Client: A tryptophan in a loop near the C-terminus marks this site on the MIP18 family-like domain-containing protein from the Asgard group.

The target sequence is: MTPEISLSKENVEKAIKEVMHPEITMSLVDLGIATVKEVNNNKVLFEIAIPFPQVPELIINIFKRDLTAAVKKDFPVATIDFTLRIMTEEEQQRFLKSEQENWKGL

The starting nanobody is: QVQLQESGGGLVQAGGSLRLSCAASGNIGNILAMGWYRQAPGKERELVAGINMWGSANYADSVKGRFTISRDNAKNTVYLQMNSLKPEDTAVYYCAVLSDNGGDVPLREAYWGQGTQVTVSS

Structure prediction before any mutation:
Amino acid sequence: MTPEISLSKENVEKAIKEVMHPEITMSLVDLGIATVKEVNNNKVLFEIAIPFPQVPELIINIFKRDLTAAVKKDFPVATIDFTLRIMTEEEQQRFLKSEQENWKGL
Amino acid sequence: QVQLQESGGGLVQAGGSLRLSCAASGNIGNILAMGWYRQAPGKERELVAGINMWGSANYADSVKGRFTISRDNAKNTVYLQMNSLKPEDTAVYYCAVLSDNGGDVPLREAYWGQGTQVTVSS
Repeated sequence: MTPEISLSKENVEKAIKEVMHPEITMSLVDLGIATVKEVNNNKVLFEIAIPFPQVPELIINIFKRDLTAAVKKDFPVATIDFTLRIMTEEEQQRFLKSEQENWKGL
Repeated sequence: QVQLQESGGGLVQAGGSLRLSCAASGNIGNILAMGWYRQAPGKERELVAGINMWGSANYADSVKGRFTISRDNAKNTVYLQMNSLKPEDTAVYYCAVLSDNGGDVPLREAYWGQGTQVTVSS
């Protein structure tokens, strides 16, 4: 692979733009779940915001796997790390509305 | 091999009730959403109700207030309680299950039941 394109916040954001929630027909970015916090050298730090603490760990691990796969498709040597937080009340209400409005087809 | 076993369909008078069940078994992976679709003669298949793995549910507008979806994760089973049935609810009802492979390469697949006939007479 020719790495003429360097790892940058913009290129990481582009790479994950279409990473979809496993159940909701919206991207993790549009749902407010995934944010690129920092990109330095070959390291990417994501923040994952979840709407409440009861979100199953299986779902969080799917977010991490899917974000990692999307970045590594274009940047296979990238090191990817994650931080986790709970959404603010305003973010949670926005997420719940989006979930109600966006059914995922089977 | 994955299997979806549906039950509970049949013939019922308008205003009556039915309860559909669908049990998922086999090497189905990590079960995410489960749900019910239906297809009436001459119409396209439509989502009736879906439920995610922590119990949040969505319903088609035409069934809100009359149908209730639920799931038992220990049994990998999804239910549809159908109350106040109308002739317009007549259709073949399909169980659907969304799974995730759990591997390093993301792969999600939908599995479908064979369908169960629900007929609501006037």

Consultant: That is target W103, initially against binder L47 and N58, with each chain numbered sequentially rather than by an antibody scheme. All structures here are predictions, and the binding outcomes are computed from them, not measured.

Client: What does G103Y/P106A do in the binder's CDR3?

Consultant: Predicted binding is far weaker. Originally, the glycine backbone hydrogen-bonds to target R65, and the proline rests against target R65, D66 and A69. The mutant cannot be placed reliably, so a disturbed loop shape is only a guess.

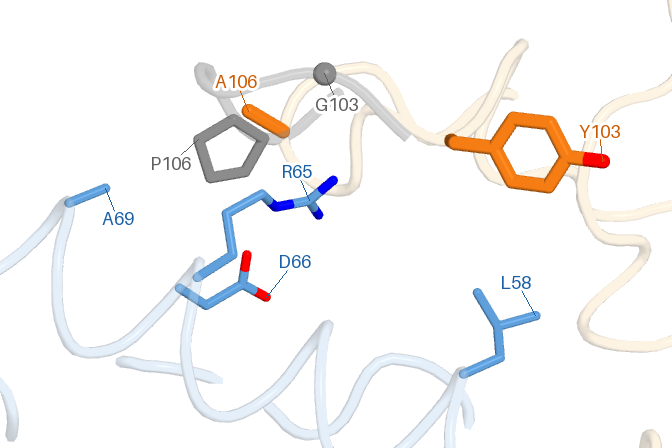
G103Y/P106A is overlaid on the earlier pose, with old side chains gray, new ones orange, and target L58, R65, D66 and A69 blue. Throughout, dashed lines are the polar contacts of just the one model drawn; the description keeps to bonds found in a majority of the models.

Client: And W54Y/N58F in CDR2?

Consultant: Predicted binding is about the same, so the starting design stays. The binder's tryptophan touches target F52, P56 and I59; tyrosine instead hydrogen-bonds to target H21 amid P51, F52, V55 and F95. Phenylalanine adds target E99 and Q100, yet the extra contacts bring no net gain.

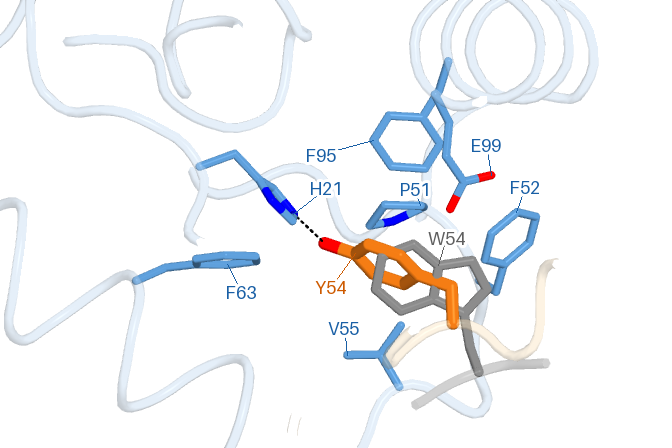
W54Y is overlaid on the new pose near target H21, F52 and F95.

Client: What about G29S/N52D?

Consultant: It weakens predicted binding. Binder G29 in CDR1 has no stable partner, while N52 in CDR2 hydrogen-bonds to target E99. With no trustworthy pose for the mutant, contacts cannot explain the loss.

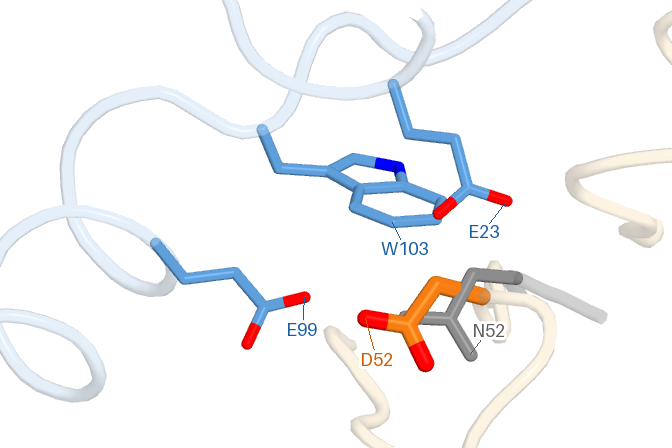
N52D appears with target E23, E99 and W103.

Client: How does N52Q/G102D fare?

Consultant: Predicted binding holds level. Glutamine trades the hydrogen bond to target E99 for contact with E23 and W103, and the CDR3 aspartate finds no lasting partner. New hydrogen bonds elsewhere, to target Q100 and R65, may compensate.

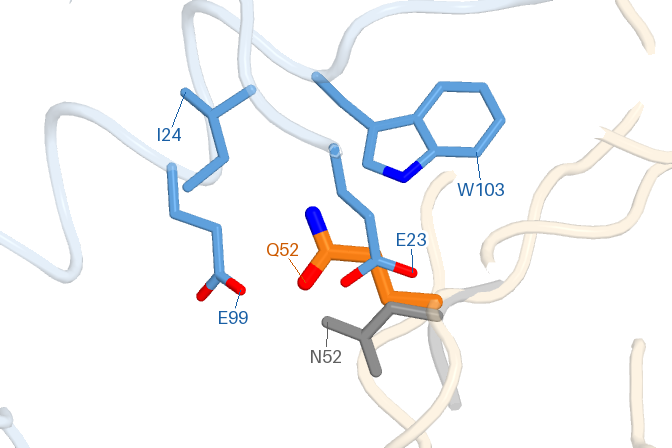
N52Q is shown beside target E23, E99 and W103.

Client: And W54Y/A110T?

Consultant: Predicted binding is stronger, making this the current lead. Tyrosine again hydrogen-bonds to target H21 among nonpolar residues, a setting that plausibly suits a ring tipped with a hydroxyl. Binder T110 in CDR3 makes no steady contact, but neither mutation is tested alone, so the credit stays with the pair.

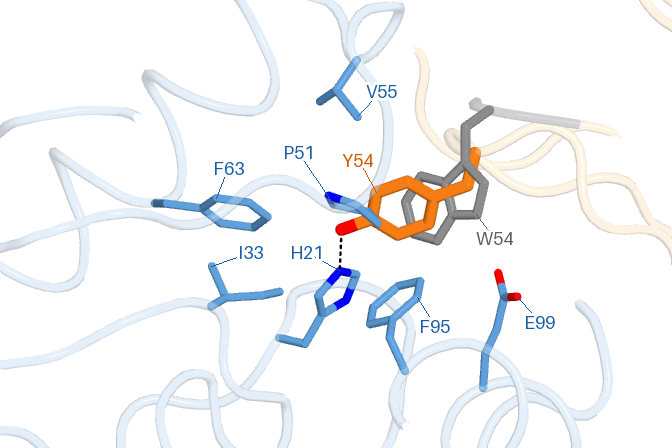
W54Y is overlaid on the new pose near target H21, P51, V55 and F95.

Client: What happens with M34W/Y54Q?

Consultant: The mutant is predicted to bind more weakly. Glutamine touches only target P56, giving up the ring's packing and its bond to target H21. In CDR1, position 34 still just grazes target L106, and binder A33 loses its backbone bond to target E23.

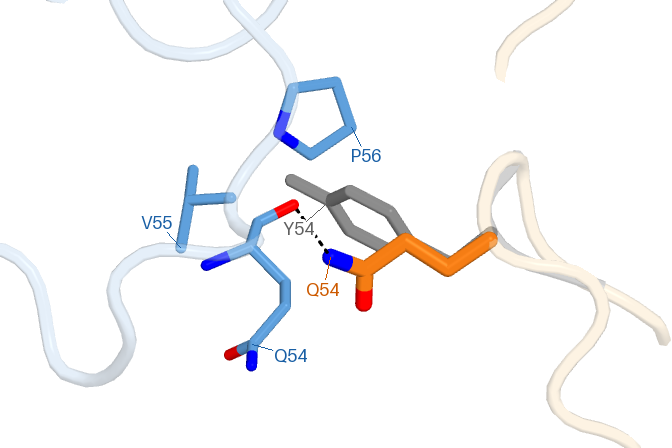
Y54Q is overlaid on the new pose beside target V55 and P56.

Client: And M53Y/G102V?

Consultant: Predicted binding becomes much weaker, with no dependable pose. In the current lead, binder M53 lies among target H21, P22, E23, I59 and F63, while binder G102 skims target R65. Added bulk at either position might be hard to accommodate.

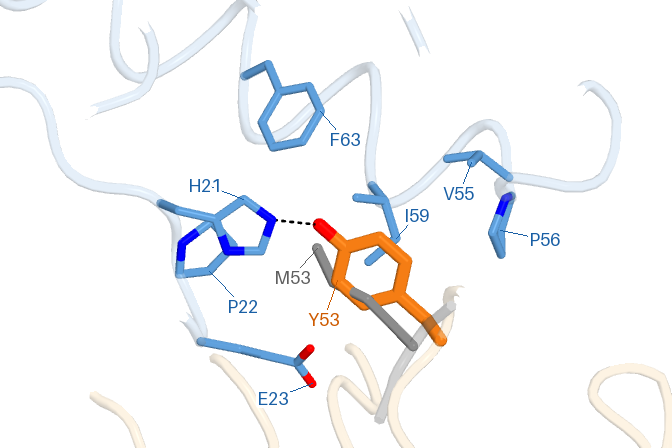
M53Y appears among target H21, E23, I59 and F63.

Client: What about A33K/R108G?

Consultant: Far weaker binding is predicted, and the pose shifts. Lysine reaches the backbone of target K104 and L106, but alanine's backbone bond to target E23 is gone. Glycine removes CDR3's salt bridge to target D66. Either loss could matter.

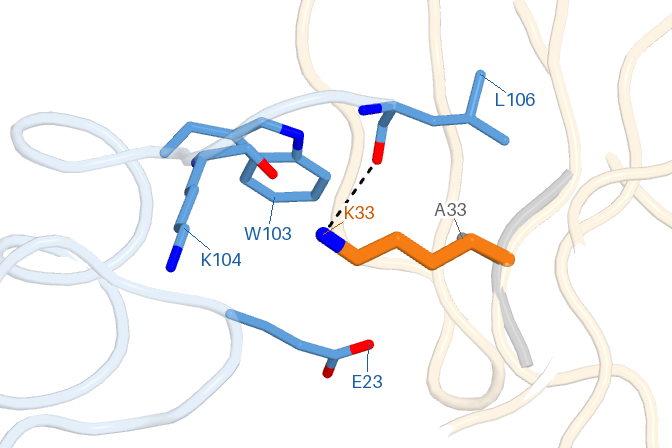
A33K is overlaid on the new pose with target E23, W103, K104 and L106.

Client: How does A33S/N52D compare?

Consultant: It strengthens predicted binding and becomes the current lead. Serine keeps the backbone bond to target E23, and its small hydroxyl adds hydrogen bonds to target E23 and W103. Aspartate loses the bond to target E99 and sits near the like charges of E23 and E99. Serine looks the likelier contributor, but that is an inference.

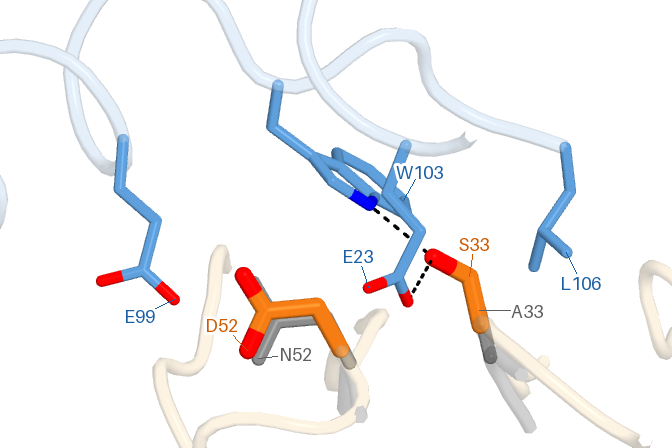
A33S/N52D is shown with target E23, E99, W103 and L106.

Client: And G29S/M53L?

Consultant: Predicted binding is stronger, and both mutations carry into the current lead. Leucine keeps methionine's backbone bond to target E23 and its contacts with P56, L58 and I59, while no longer packing against E23. A branched hydrocarbon may suit that greasy patch. Binder S29 has no stable partner, though it could act indirectly.

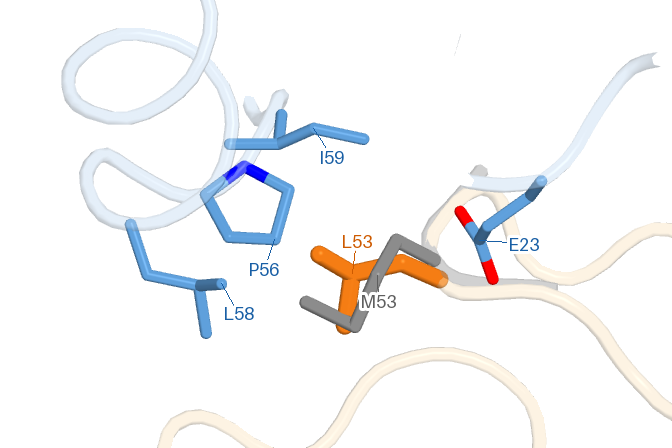
M53L appears beside target E23, P56, L58 and I59.

Client: What does A57T/N58F do?

Consultant: Predicted binding hardly changes, so the current lead stays. Threonine preserves the backbone bond to target Q100. Phenylalanine swaps asparagine's hydrogen bond to Q100 for packing against target E99 and Q100, keeping W103, apparently an even trade.

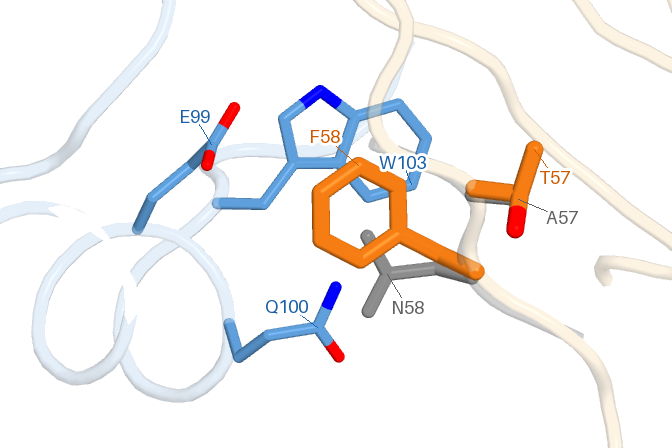
A57T/N58F is shown with target E99, Q100 and W103.

Client: And Y54N/P106Y?

Consultant: This pair is predicted to bind far more weakly. The short asparagine reaches only target P56, losing the H21 bond and the surrounding packing. The new CDR3 tyrosine merely brushes target D66, where proline sits against both R65 and D66.

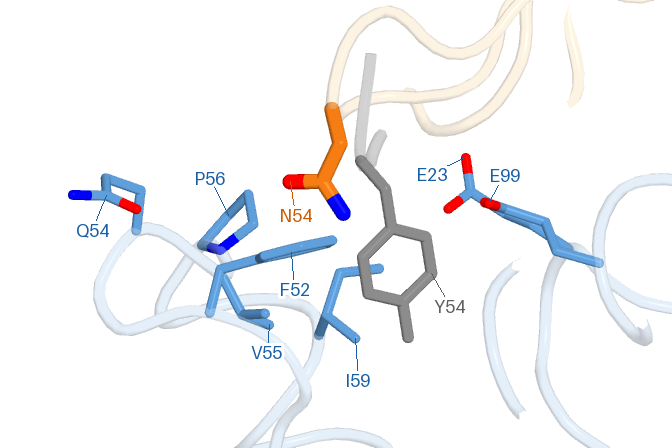
Y54N appears near target F52, V55, P56 and I59.

Client: What about L32Y/D52T?

Consultant: Predicted binding is much weaker. Tyrosine keeps leucine's contacts with target P22 and E23, and threonine even hydrogen-bonds to target E99. The cost may lie nearby, as binder S56 and A57 lose their bonds to target Q100.

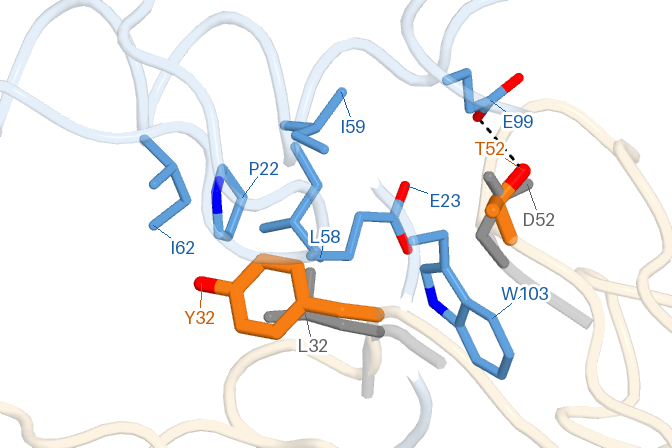
L32Y/D52T is shown with target P22, E23, E99 and W103.

Client: How about L53F/N58D?

Consultant: It greatly weakens predicted binding. Phenylalanine misses target L58, and aspartate loses asparagine's bond to target Q100. A poorly fitting ring or added negative charge could be responsible.

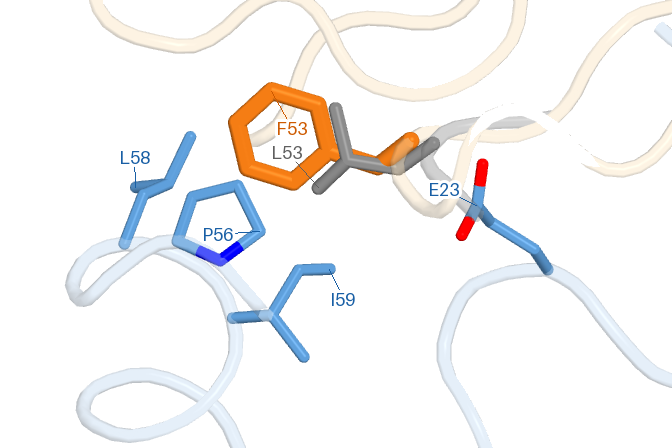
L53F appears with target E23, P56, L58 and I59.

Client: And L53G/P106D?

Consultant: Weaker binding is predicted. Glycine retains the backbone bond to target E23 but has no side chain to cover P56, L58 and I59. Aspartate gives up proline's contacts with target R65 and D66.

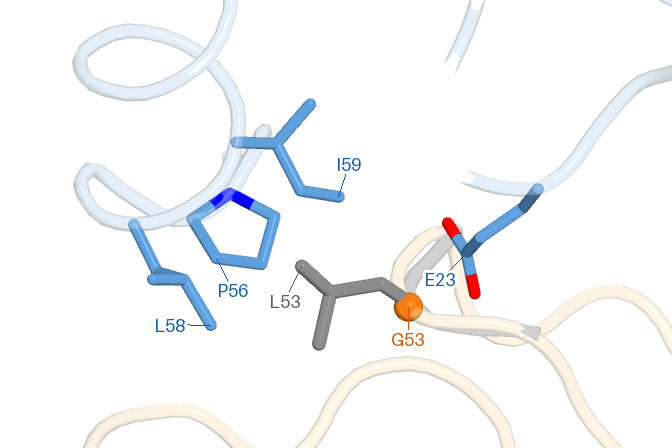
L53G is shown beside target E23, P56, L58 and I59.

Client: What comes of L32I/V97I?

Consultant: Predicted binding is far weaker, despite the similar side chains. Binder I32 exchanges target P22 for I62, while position 97 still only skims target L106. Binder S33 loses its backbone bond to target E23, suggesting that CDR1 is displaced.

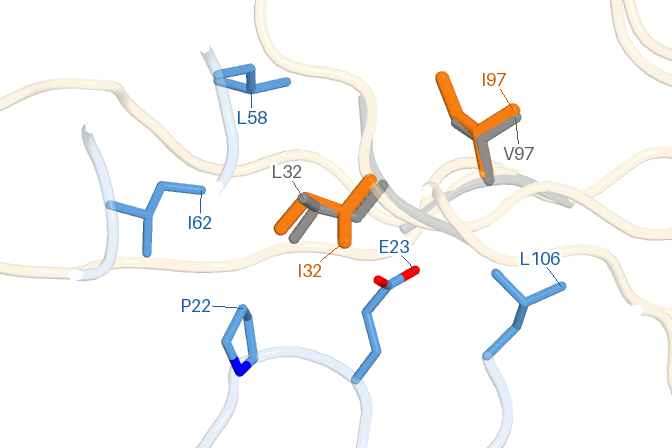
L32I/V97I appears with target P22, E23, I62 and L106.

Client: And D52S/G103Y?

Consultant: The prediction is much weaker binding. Serine hydrogen-bonds to target E99, but tyrosine loses glycine's backbone bond to target R65. Binder S33 and L47 also stop packing against target W103. Removing the like charge does not rescue this pair.

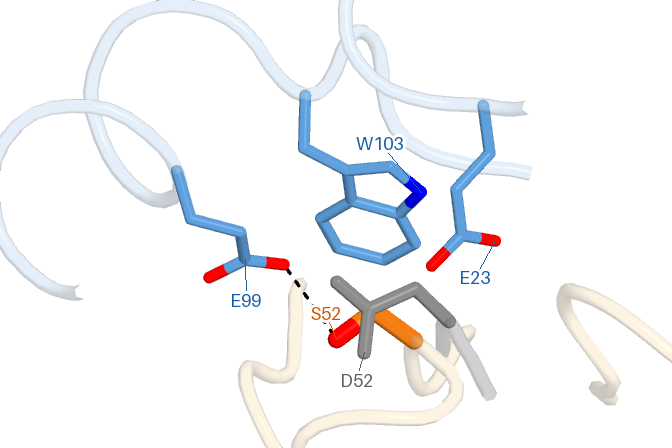
D52S is shown with target E23, E99 and W103.

Client: What about V97G/P106T?

Consultant: Predicted binding weakens sharply. Threonine fails to keep proline's hold on target R65 and D66, and glycine loses valine's faint contact with target L106. Both could make CDR3 floppier.

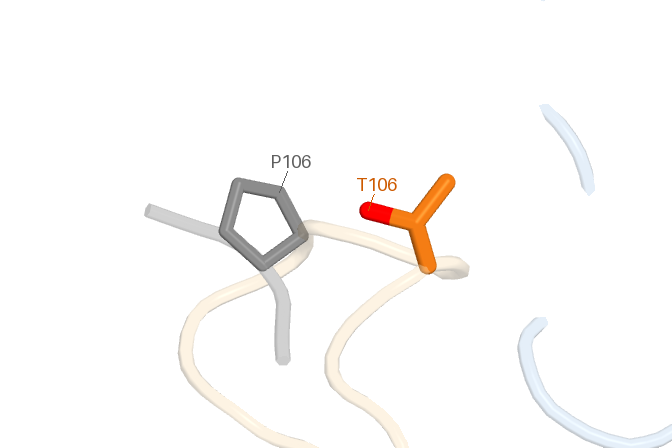
P106T is overlaid on the new pose, with no target residue near enough to draw.

Client: Which design is best overall?

Consultant: The one carrying G29S/A33S/N52D/M53L/W54Y/A110T. Its predicted binding is far stronger than the starting design's, and its interface is modelled with confidence.

Its sequence is: QVQLQESGGGLVQAGGSLRLSCAASGNISNILSMGWYRQAPGKERELVAGIDLYGSANYADSVKGRFTISRDNAKNTVYLQMNSLKPEDTAVYYCAVLSDNGGDVPLRETYWGQGTQVTVSS

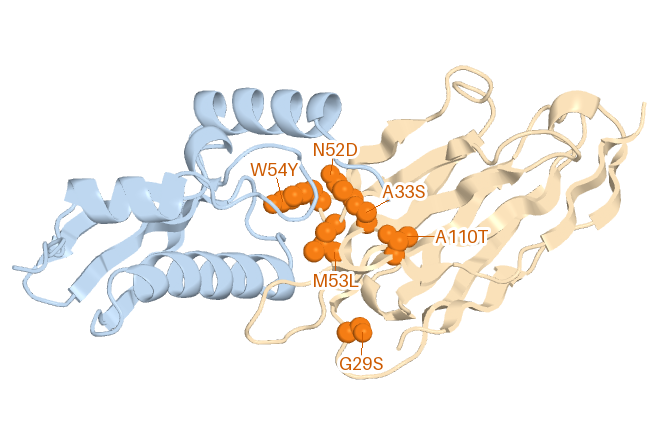
The whole final complex shows the target in pale blue, the binder in pale orange and the changed side chains as orange spheres.

Client: So what does this target want from a binder?

Consultant: In CDR2, the predictions favor tyrosine at 54, bonding to target H21 within a nonpolar pocket, and leucine at 53 against target P56, L58 and I59. In CDR1, they favor a small hydroxyl at 33 bridging target E23 and W103, with leucine kept at 32. Binder D52 is tolerated beside target E99, and binder residues 56 to 58 hydrogen-bond to target Q100. In CDR3, they favor keeping G103 and P106 against the target's R65 and D66 stretch, along with the salt bridges from binder D100 and R108.

The predictions disfavor mutants with aromatics or glycine at binder position 53, amides at 54, lysine at 33, or replacements for binder L32, G103, P106 or R108. Because every mutation comes paired with another, each of these preferences remains an inference.